The target is a DUF4304 domain-containing protein from Paenibacillaceae.

Target sequence: MEDIKKYWDNEFIHYEKTELNKYGFHEDTVEFLGTVGLMAGKRFKDRSYFAFSFLADFKEEKIDGEKYIRIASTFLGSRGLYIKNGEDHVYYIDYSKENNKLIKDFCNTKIQDYVEFETVKSMISSRYPNVDDDELEGYECAREMIEAFKKIDPAAVYPYSYWANRMLNYAINYFYDEDDKIEAAIKSGKYATSNDAYFDILFNGMDVLETRPHI

Starting binder: EEDRRLIARMLRRLSDSDPAFVFSRYTREELERVLRAVATEAEERLAKRMLEEMADDLRAYLKVMDA

Co-folded model of the target and the binder:
């Protein structure tokens, strides 16, 4: 807790526990938000270090017949981070009735897990300064992040998940470099698609391409 | 190919930072090239949703710049 706040220079939005009680959060959610808060990073201007801007005042919304609490916004106002009422799971939601659009991705079991993921991701990323120019470094960075994520919130780490897709963006150019091996694994029937292979490699390492099933 | 790798790099940056900040680092020509290339690459099953989101953000950003 204190290490998370110190890492972000104590730049946190703080919430009054009495104000949080009206949203029906579980006790651990109220405790985390009321004692730690959420990162108060710079918005849009010339230095944004988060994809989301956490809200000072949350908003209750009804989405697809269920209650969600909006806790962050993005560049496009139809997207945000939400806590699902009653479960306290964290979701990424892009919702517009006008455009017949609903995308709802489970992110993390609890808001503390989300904050820990962002913190660990930032810490690990700082040790890989060349991810834009070195494809292997991008892959190694993603692998280290995935292993750290599994220790914090294993329910958030599965193929095609919100976080798995974010980590694929670090590794994908390396997978393009390894395309011959991946295509061979598809042709042999080990994977139905490139994407299935990508996530297996992200979660288990490149050695999966050399391993035959039950042999 | 260069477009596929540029798209991937842009998606990584978008996962870390606000879209307007990310896009401000590119020329208009680069942004328009990516937007056209995303339509071609969006047939890939994995990235379709993320590519569509990036395309929406690009269109919104370019519209603001045209104002």
């Amino acid at each position: 807790m204190e290490d998370i706040k110190k890492y972000w220079d104590n730049e946190f939005i703080h919430y009054e526990k009495t104000e949080l009680n009206k949203y029906g959060f579980h006790e651990d959610t109220v405790e985390f938000l009321g004692t730690v808060g959420l990162m108060a990073g710079k918005r849009f201007k010339d230095r944004s270090y988060f994809a989301f801007s956490f809200l000072a005042d949350f908003k209750e919304e009804k989405i697809d017949g269920e209650k969600y609490i909006r806790i962050a916004s993005t560049f496009l106002g139809s997207r945000g981070l939400y806590i699902k009422n009653g479960e306290d799971h964290v979701y990424y939601i892009d919702y517009s009735k006008e455009n017949n659009k609903l995308i709802k991705d489970f992110c993390n079991t609890k808001i503390q897990d989300y904050v820990e993921f962002e913190t660990v991701k930032s810490m690990i990323s700082s040790r890989y300064p060349n991810v834009d120019d070195d494809e292997l470094e991008g892959y190694e960075c993603a692998r280290e992040m995935i292993e750290a994520f599994k220790k914090i919130d294993p329910a958030a780490v599965y193929p095609y998940s919100y976080w798995a897709n974010r980590m694929l963006n670090y590794a994908i150019n390396y997978f393009y470099d390894e395309d011959d091996k991946i295509e061979a694994a598809i042709k042999s029937g080990k994977y139905a698609t490139s994407n299935d292979a990508y996530f297996d490699i992200l979660f288990n390492g490149m050695d999966v391409l050399e391993t035959r099933p039950h042999i | 190919e260069e477009d596929r790798r540029l798209i991937a790099r842009m998606l990584r940056r978008l996962s870390d930072s606000d879209p307007a900040f990310v896009f401000s680092r590119y020329t208009r020509e680069e942004l328009e090239r990516v937007l056209r290339a995303v339509a071609t690459e969006a047939e890939e099953r994995l990235a379709k949703r993320m590519l569509e989101e990036m395309a929406d953000d690009l269109r919104a950003y370019l519209k603001v710049m045209d104002a």

Every structure and binding outcome described here is a computed prediction, not a measurement.

## Step 1: R9K

R9, on the binder's first helix, rests against target D132 and hydrogen-bonds to its backbone. Computationally, the binder carrying R9K binds comparably to the starting design, which remains the baseline. Lysine keeps the positive charge and the contact with D132 but drops the hydrogen bond, suggesting that this bond contributes little.

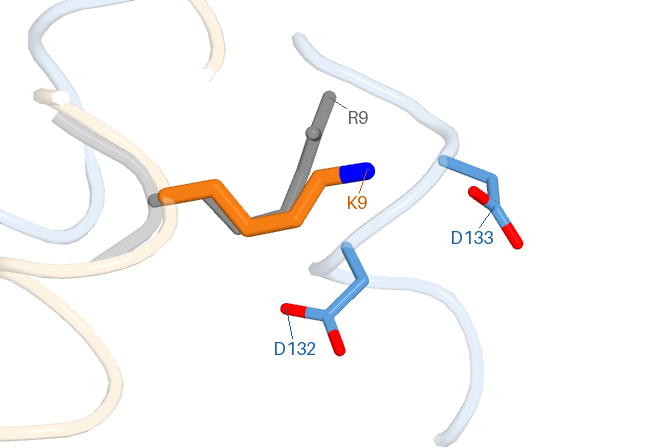
R9K beside target D132 and D133, with the old side chain gray, the new one orange and target residues blue. These views use one predicted model apiece and draw its polar contacts as dashes; the discussion ignores those that don't recur across predictions.

## Step 2: S17A

S17A removes a hydroxyl from the loop after the binder's first helix, where it hydrogen-bonds to the backbone of target S48. The variant's predicted affinity roughly matches the baseline's, and the edit is not kept. Alanine still lies against S48, so the hydroxyl appears dispensable.

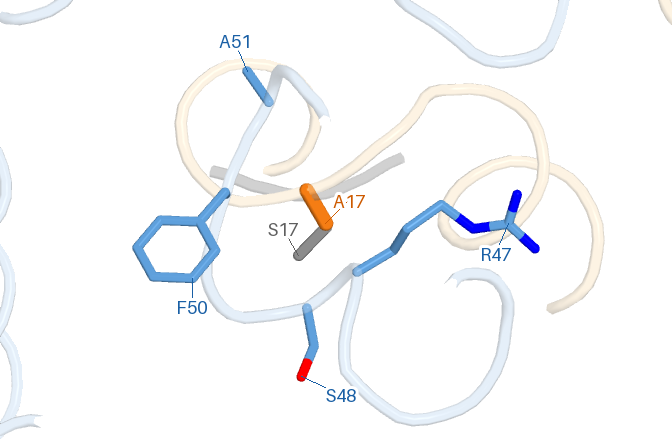
S17A with target R47, S48, F50 and A51.

## Step 3: S15T

Binder S15, late in the first helix, contacts target R166 and hydrogen-bonds to it through its own backbone. When S15T is modeled, the complex is stabilized, and the variant becomes the baseline. Threonine stays against R166, reaches target Y170 and hydrogen-bonds to target N169. Its extra methyl group probably improves the fit while the hydroxyl remains available to a polar partner.

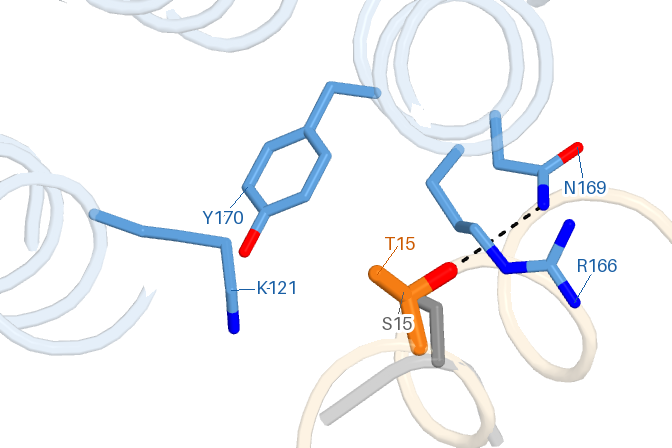
S15T with target K121, R166, N169 and Y170.

## Step 4: A47F

A47F places an aromatic ring on the binder's fourth helix, where alanine only grazes target N195. Engineered into the baseline, the edit is predicted to loosen binding greatly and is discarded. No reliable bound arrangement emerges. The ring may be hard to accommodate in this design, but there are no contacts to confirm that.

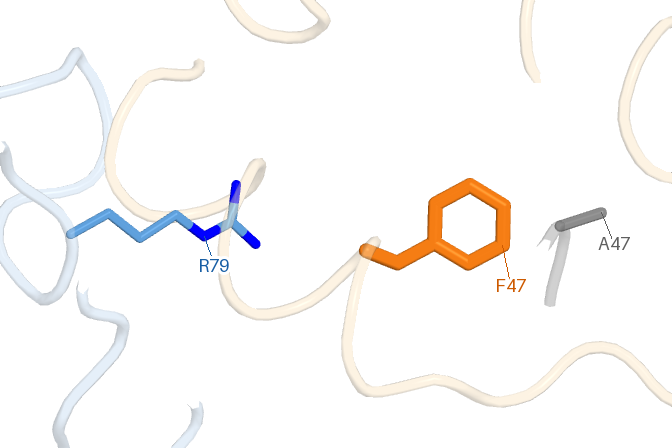
A47F, with the variant overlaid on the earlier design's pose and target R79 drawn.

## Step 5: P19Q

P19, at the start of the binder's second helix, sits against target F75. The binder carrying P19Q is computed to bind far less favorably than the baseline, so proline stays. The variant cannot be placed on the target with confidence. A flexible, polar glutamine plausibly sacrifices both proline's backbone restraint and its nonpolar contact with the aromatic ring.

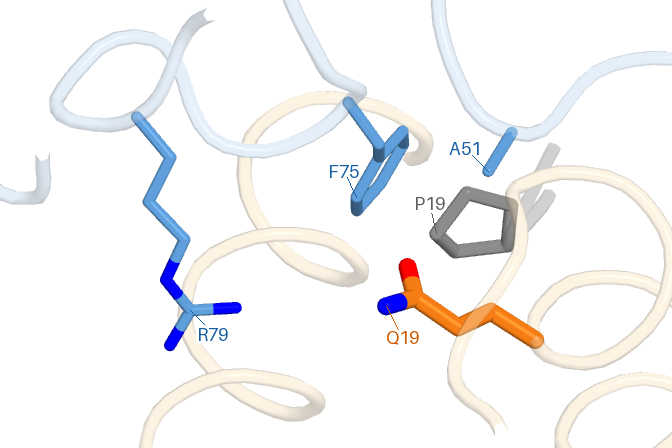
P19Q superimposed on the earlier pose, with target A51, F75 and R79.

## Step 6: S17E and L46Y

S17E changes the binder's loop serine, which touches target S48 and bonds to its backbone. L46Y changes a fourth-helix leucine that only brushes target N195. Predicted affinity increases, and both edits join T15 in the baseline.

E17 makes only glancing contact with target S48, F50 and A51. Y46, by contrast, settles against target L168, I172 and Y198 and hydrogen-bonds to N169. Elsewhere, binder R4 gains a salt bridge to target D179, and binder D57 meets target F75. Tyrosine's ring and hydroxyl suit a nonpolar patch with a polar edge, although the paired edits leave the credit unassigned.

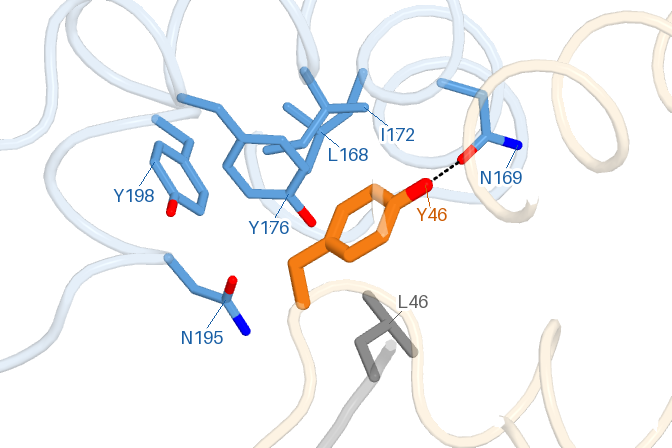
L46Y with target L168, N169, I172, Y176, N195 and Y198, the old binder overlaid on the new pose.

## Step 7: R5Q and A47F

R5Q removes a first-helix arginine that forms salt bridges with target E135 and D177, hydrogen-bonds with N173 and leans on Y176. A47F replaces an alanine now in faint contact with target N169. When the pair is modeled, the complex is destabilized, and the baseline stands.

Q5 scarcely reaches E135 and N173, while F47 finds room against target I172. Binder T15 gains contacts, but the links from binder R4 to target D179 and from binder Y46 to target N169 disappear. Losing arginine's charge at an acidic site is a likely cost, though the ring may also contribute.

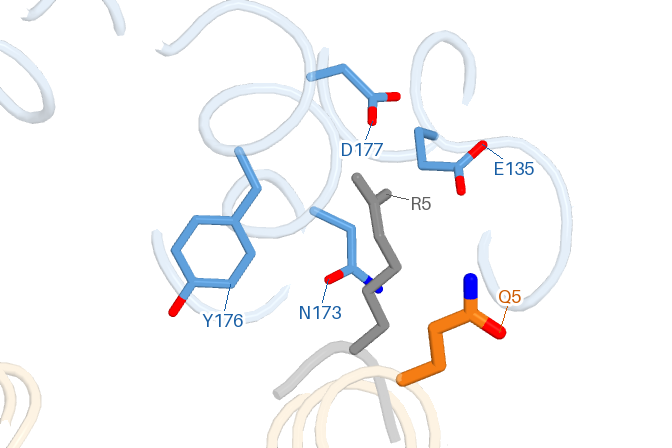
R5Q with target E135, N173, Y176 and D177.

## Step 8: R12S

Binder R12 extends from the first helix along target V131, N169 and Y170 and forms a salt bridge with D132. Introduced into the baseline, R12S sharply loosens predicted binding and is dropped. Serine manages only a hydrogen bond to D132, and binder R5 loses its hydrogen bonds with target N173. The site appears to need a long side chain that covers surface as well as supplying charge.

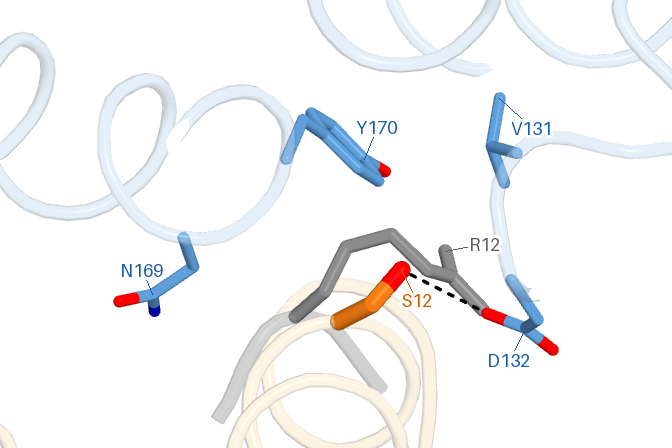
R12S with target V131, D132, N169 and Y170.

## Step 9: A20G

A20G removes a methyl group that the binder's second helix presents to target F75. Computationally, the variant binds far less favorably, and alanine is retained. The bound geometry is too uncertain to interpret. Glycine could cost both nonpolar contact and helix stability.

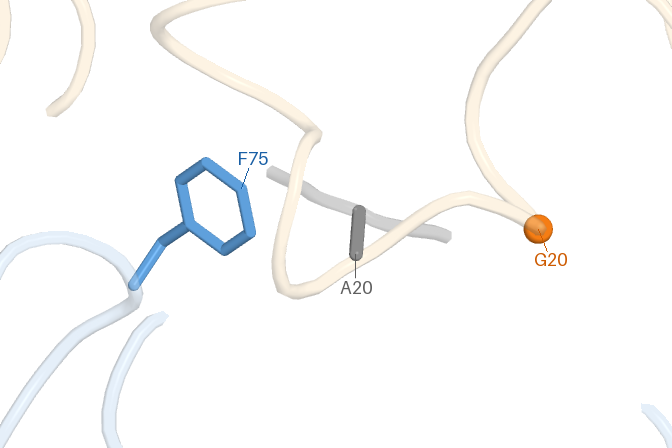
A20G overlaid on the earlier pose, with target F75.

## Step 10: D16M and Y46R

Binder D16 ends the first helix, pairing with target K121, hydrogen-bonding to Y170 and making a backbone bond with F50. Binder Y46 covers target L168, I172 and Y198 and bonds to N169. With D16M and Y46R, predicted affinity falls steeply, and neither edit is kept.

M16 merely rests on Y170. R46 still lies along I172 and Y198 and bonds to target Y176, but gives up L168 and N169. The missing salt bridge, the charge placed on a nonpolar patch, or both could explain the loss.

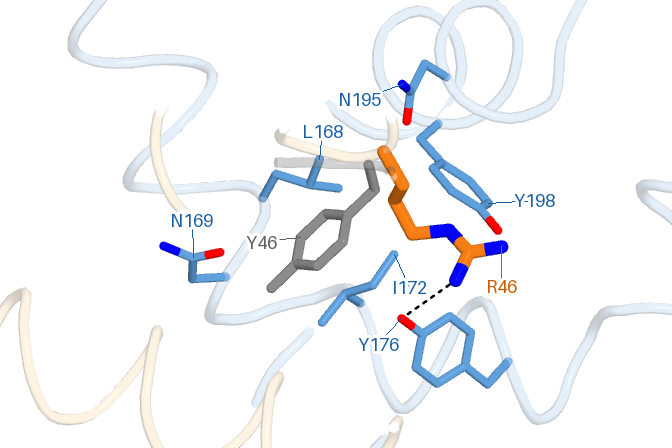
Y46R with target L168, N169, I172, Y176, N195 and Y198.

## Step 11: R9K

R9K returns on the current baseline, where the first-helix arginine simply touches target D132. The modeled complex is essentially unaffected, and arginine stays. This time lysine hydrogen-bonds to the D132 backbone, while binder D16 and D56 lose their links to target F50 and K101, respectively. As in step 1, either basic residue seems to serve.

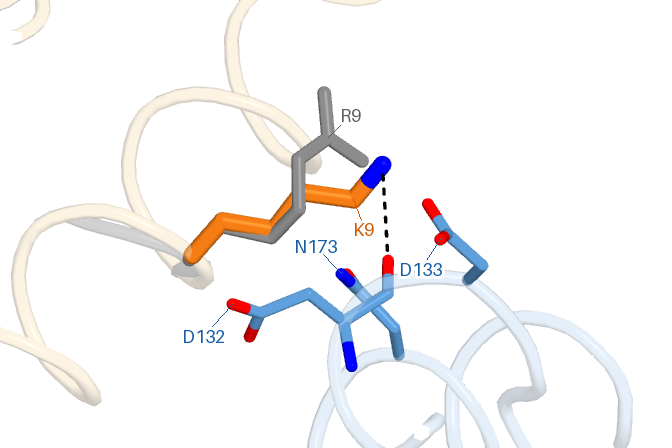
R9K with target D132, D133 and N173.

## Step 12: R5Q and Y61E

R5Q again removes the arginine engaging target E135, N173, Y176 and D177, while Y61E replaces a fourth-helix tyrosine lying against target F75. Together, the edits are predicted to loosen binding severely and are set aside. No dependable placement results, so contacts cannot explain the effect. Both variants containing R5Q fare poorly, which implicates R5 without isolating it.

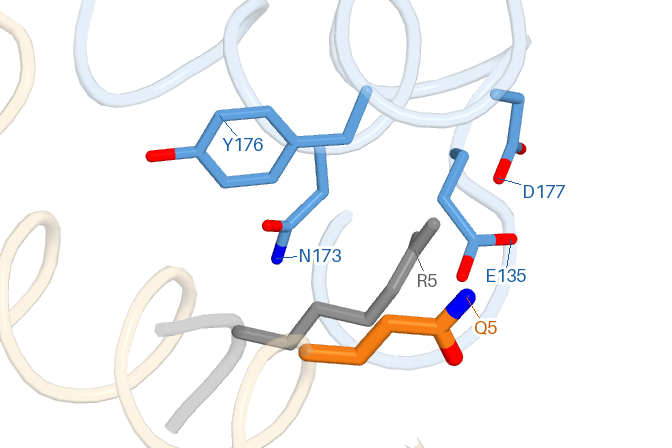
R5Q superimposed on the earlier pose, with target E135, N173, Y176 and D177.

## Step 13: R13Y and D16I

R13Y and D16I remove two charges from the binder's first helix. R13 forms a salt bridge with target D132, and D16 engages target K121, Y170 and F50. The variant is computed to bind less favorably than the baseline, which is retained.

Y13 hydrogen-bonds to D132, I16 keeps only the backbone bond to F50, and binder Y61 leaves target F75. The lost ion pairs are a probable cause. Both nonpolar replacements of D16 accompany a decline, but neither is tested alone.

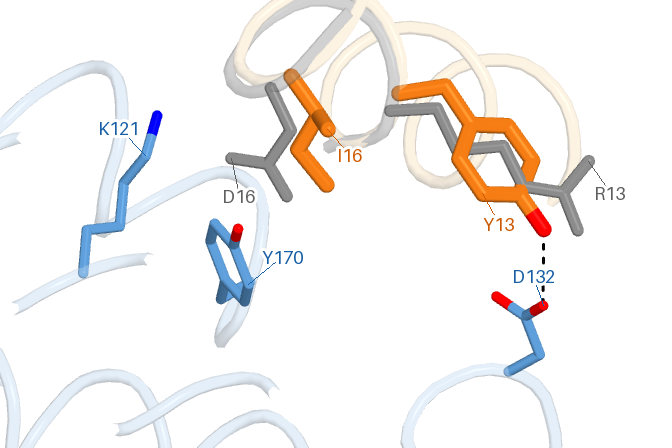
D16I and R13Y with target K121, D132 and Y170.

## Step 14: R4Q and R12K

On the first helix, binder R4 contacts target Y176 and pairs with D179, while binder R12 spans target V131, N169 and Y170 and pairs with D132. With R4Q and R12K, predicted affinity decreases, so both arginines stay.

Q4 touches and hydrogen-bonds to Y176 but has no salt bridge. K12 preserves the arginine's partners except V131. The loss is smaller than with R12S, consistent with length and charge mattering at position 12, though either edit could account for it.

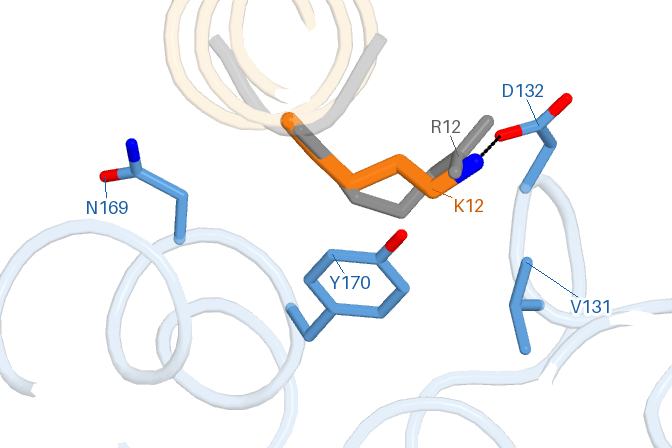
R12K with target V131, D132, N169 and Y170.

## Step 15: L51Y

L51, on the binder's fourth helix, has no consistent contact with the target. When L51Y is modeled, the complex is stabilized, and the edit enters the baseline.

Y51 only skims target Y176, hardly enough to explain the gain. Elsewhere, binder L11 and T15 gain hydrogen bonds to target N169, and T15 meets target Y170, while binder M50, E53 and D57 lose contact with target R166, R79 and F75, respectively. The larger residue may act indirectly by adjusting how the helices sit.

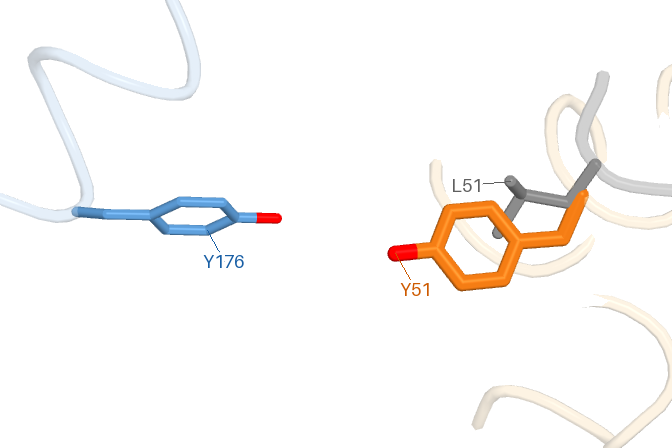
L51Y with target Y176.

## Step 16: A20G

A20G is repeated with Y51 in place, the second-helix alanine still resting on target F75. Built into this baseline, the edit loosens predicted binding and is not kept. Glycine retains only a trace of the F75 contact. The penalty is milder than in step 9, but both results suggest that alanine's methyl group or helix preference is useful.

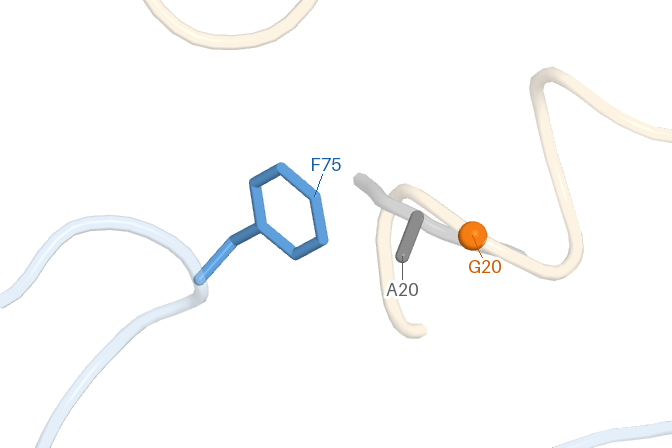
A20G with target F75.

## Step 17: M50N

M50, on the binder's fourth helix, lies against target N165. Computationally, the binder carrying M50N binds far less favorably, and the baseline is unchanged. N50 hydrogen-bonds to target N169 but abandons N165. Backbone bonds also vanish from binder L11 to N169 and from binder D16 and D18 to target F50. A short polar side chain apparently cannot replace methionine's nonpolar bulk, even with a new hydrogen bond.

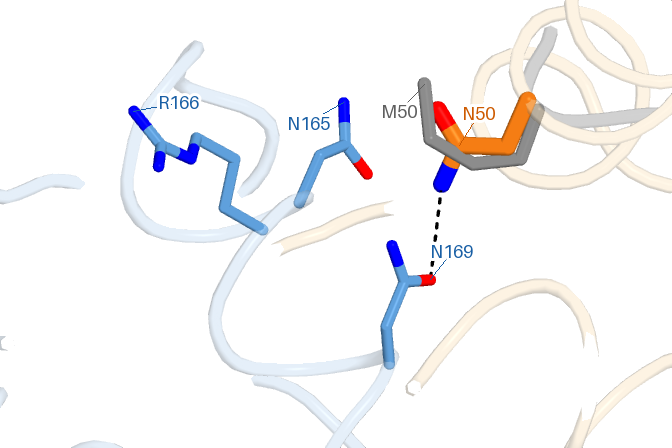
M50N with target N165, R166 and N169.

## What the target wants from a binder

The best design is the step 15 variant, which carries S15T, S17E, L46Y and L51Y. It is predicted to bind far better than the starting design, and its interface is modeled with confidence.

Final binder: EEDRRLIARMLRRLTDEDPAFVFSRYTREELERVLRAVATEAEERYAKRMYEEMADDLRAYLKVMDA

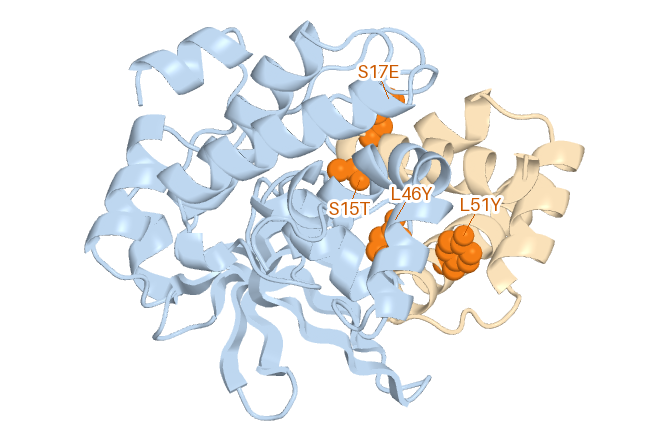
The whole final complex, with the target pale blue, the binder pale orange and side chains that differ from the start as orange spheres.

The predictions favor a first helix that complements the target's charges. Binder R4 pairs with target D179, R5 with target E135 and D177, R12 and R13 with target D132, and D16 with target K121. The evidence is clearest for a long basic residue at binder position 12, since the others change only in paired edits. Threonine is preferred to serine at 15, while 9 accepts lysine and 17 does not need its hydroxyl.

Elsewhere on the binder, the predictions favor well-fitted nonpolar surface: proline at 19, alanine at 20 against target F75, and methionine at 50 against target N165. Tyrosine at 46, introduced together with E17, covers target L168 and I172 while bonding to N169. Tyrosine at 51 helps despite little direct contact.

They disfavor stripping charges from the first helix, glycine at 20, polar amides at 19 or 50, and phenylalanine at 47. A new hydrogen bond should not be expected to repay the loss of a salt bridge or a closely fitted side chain.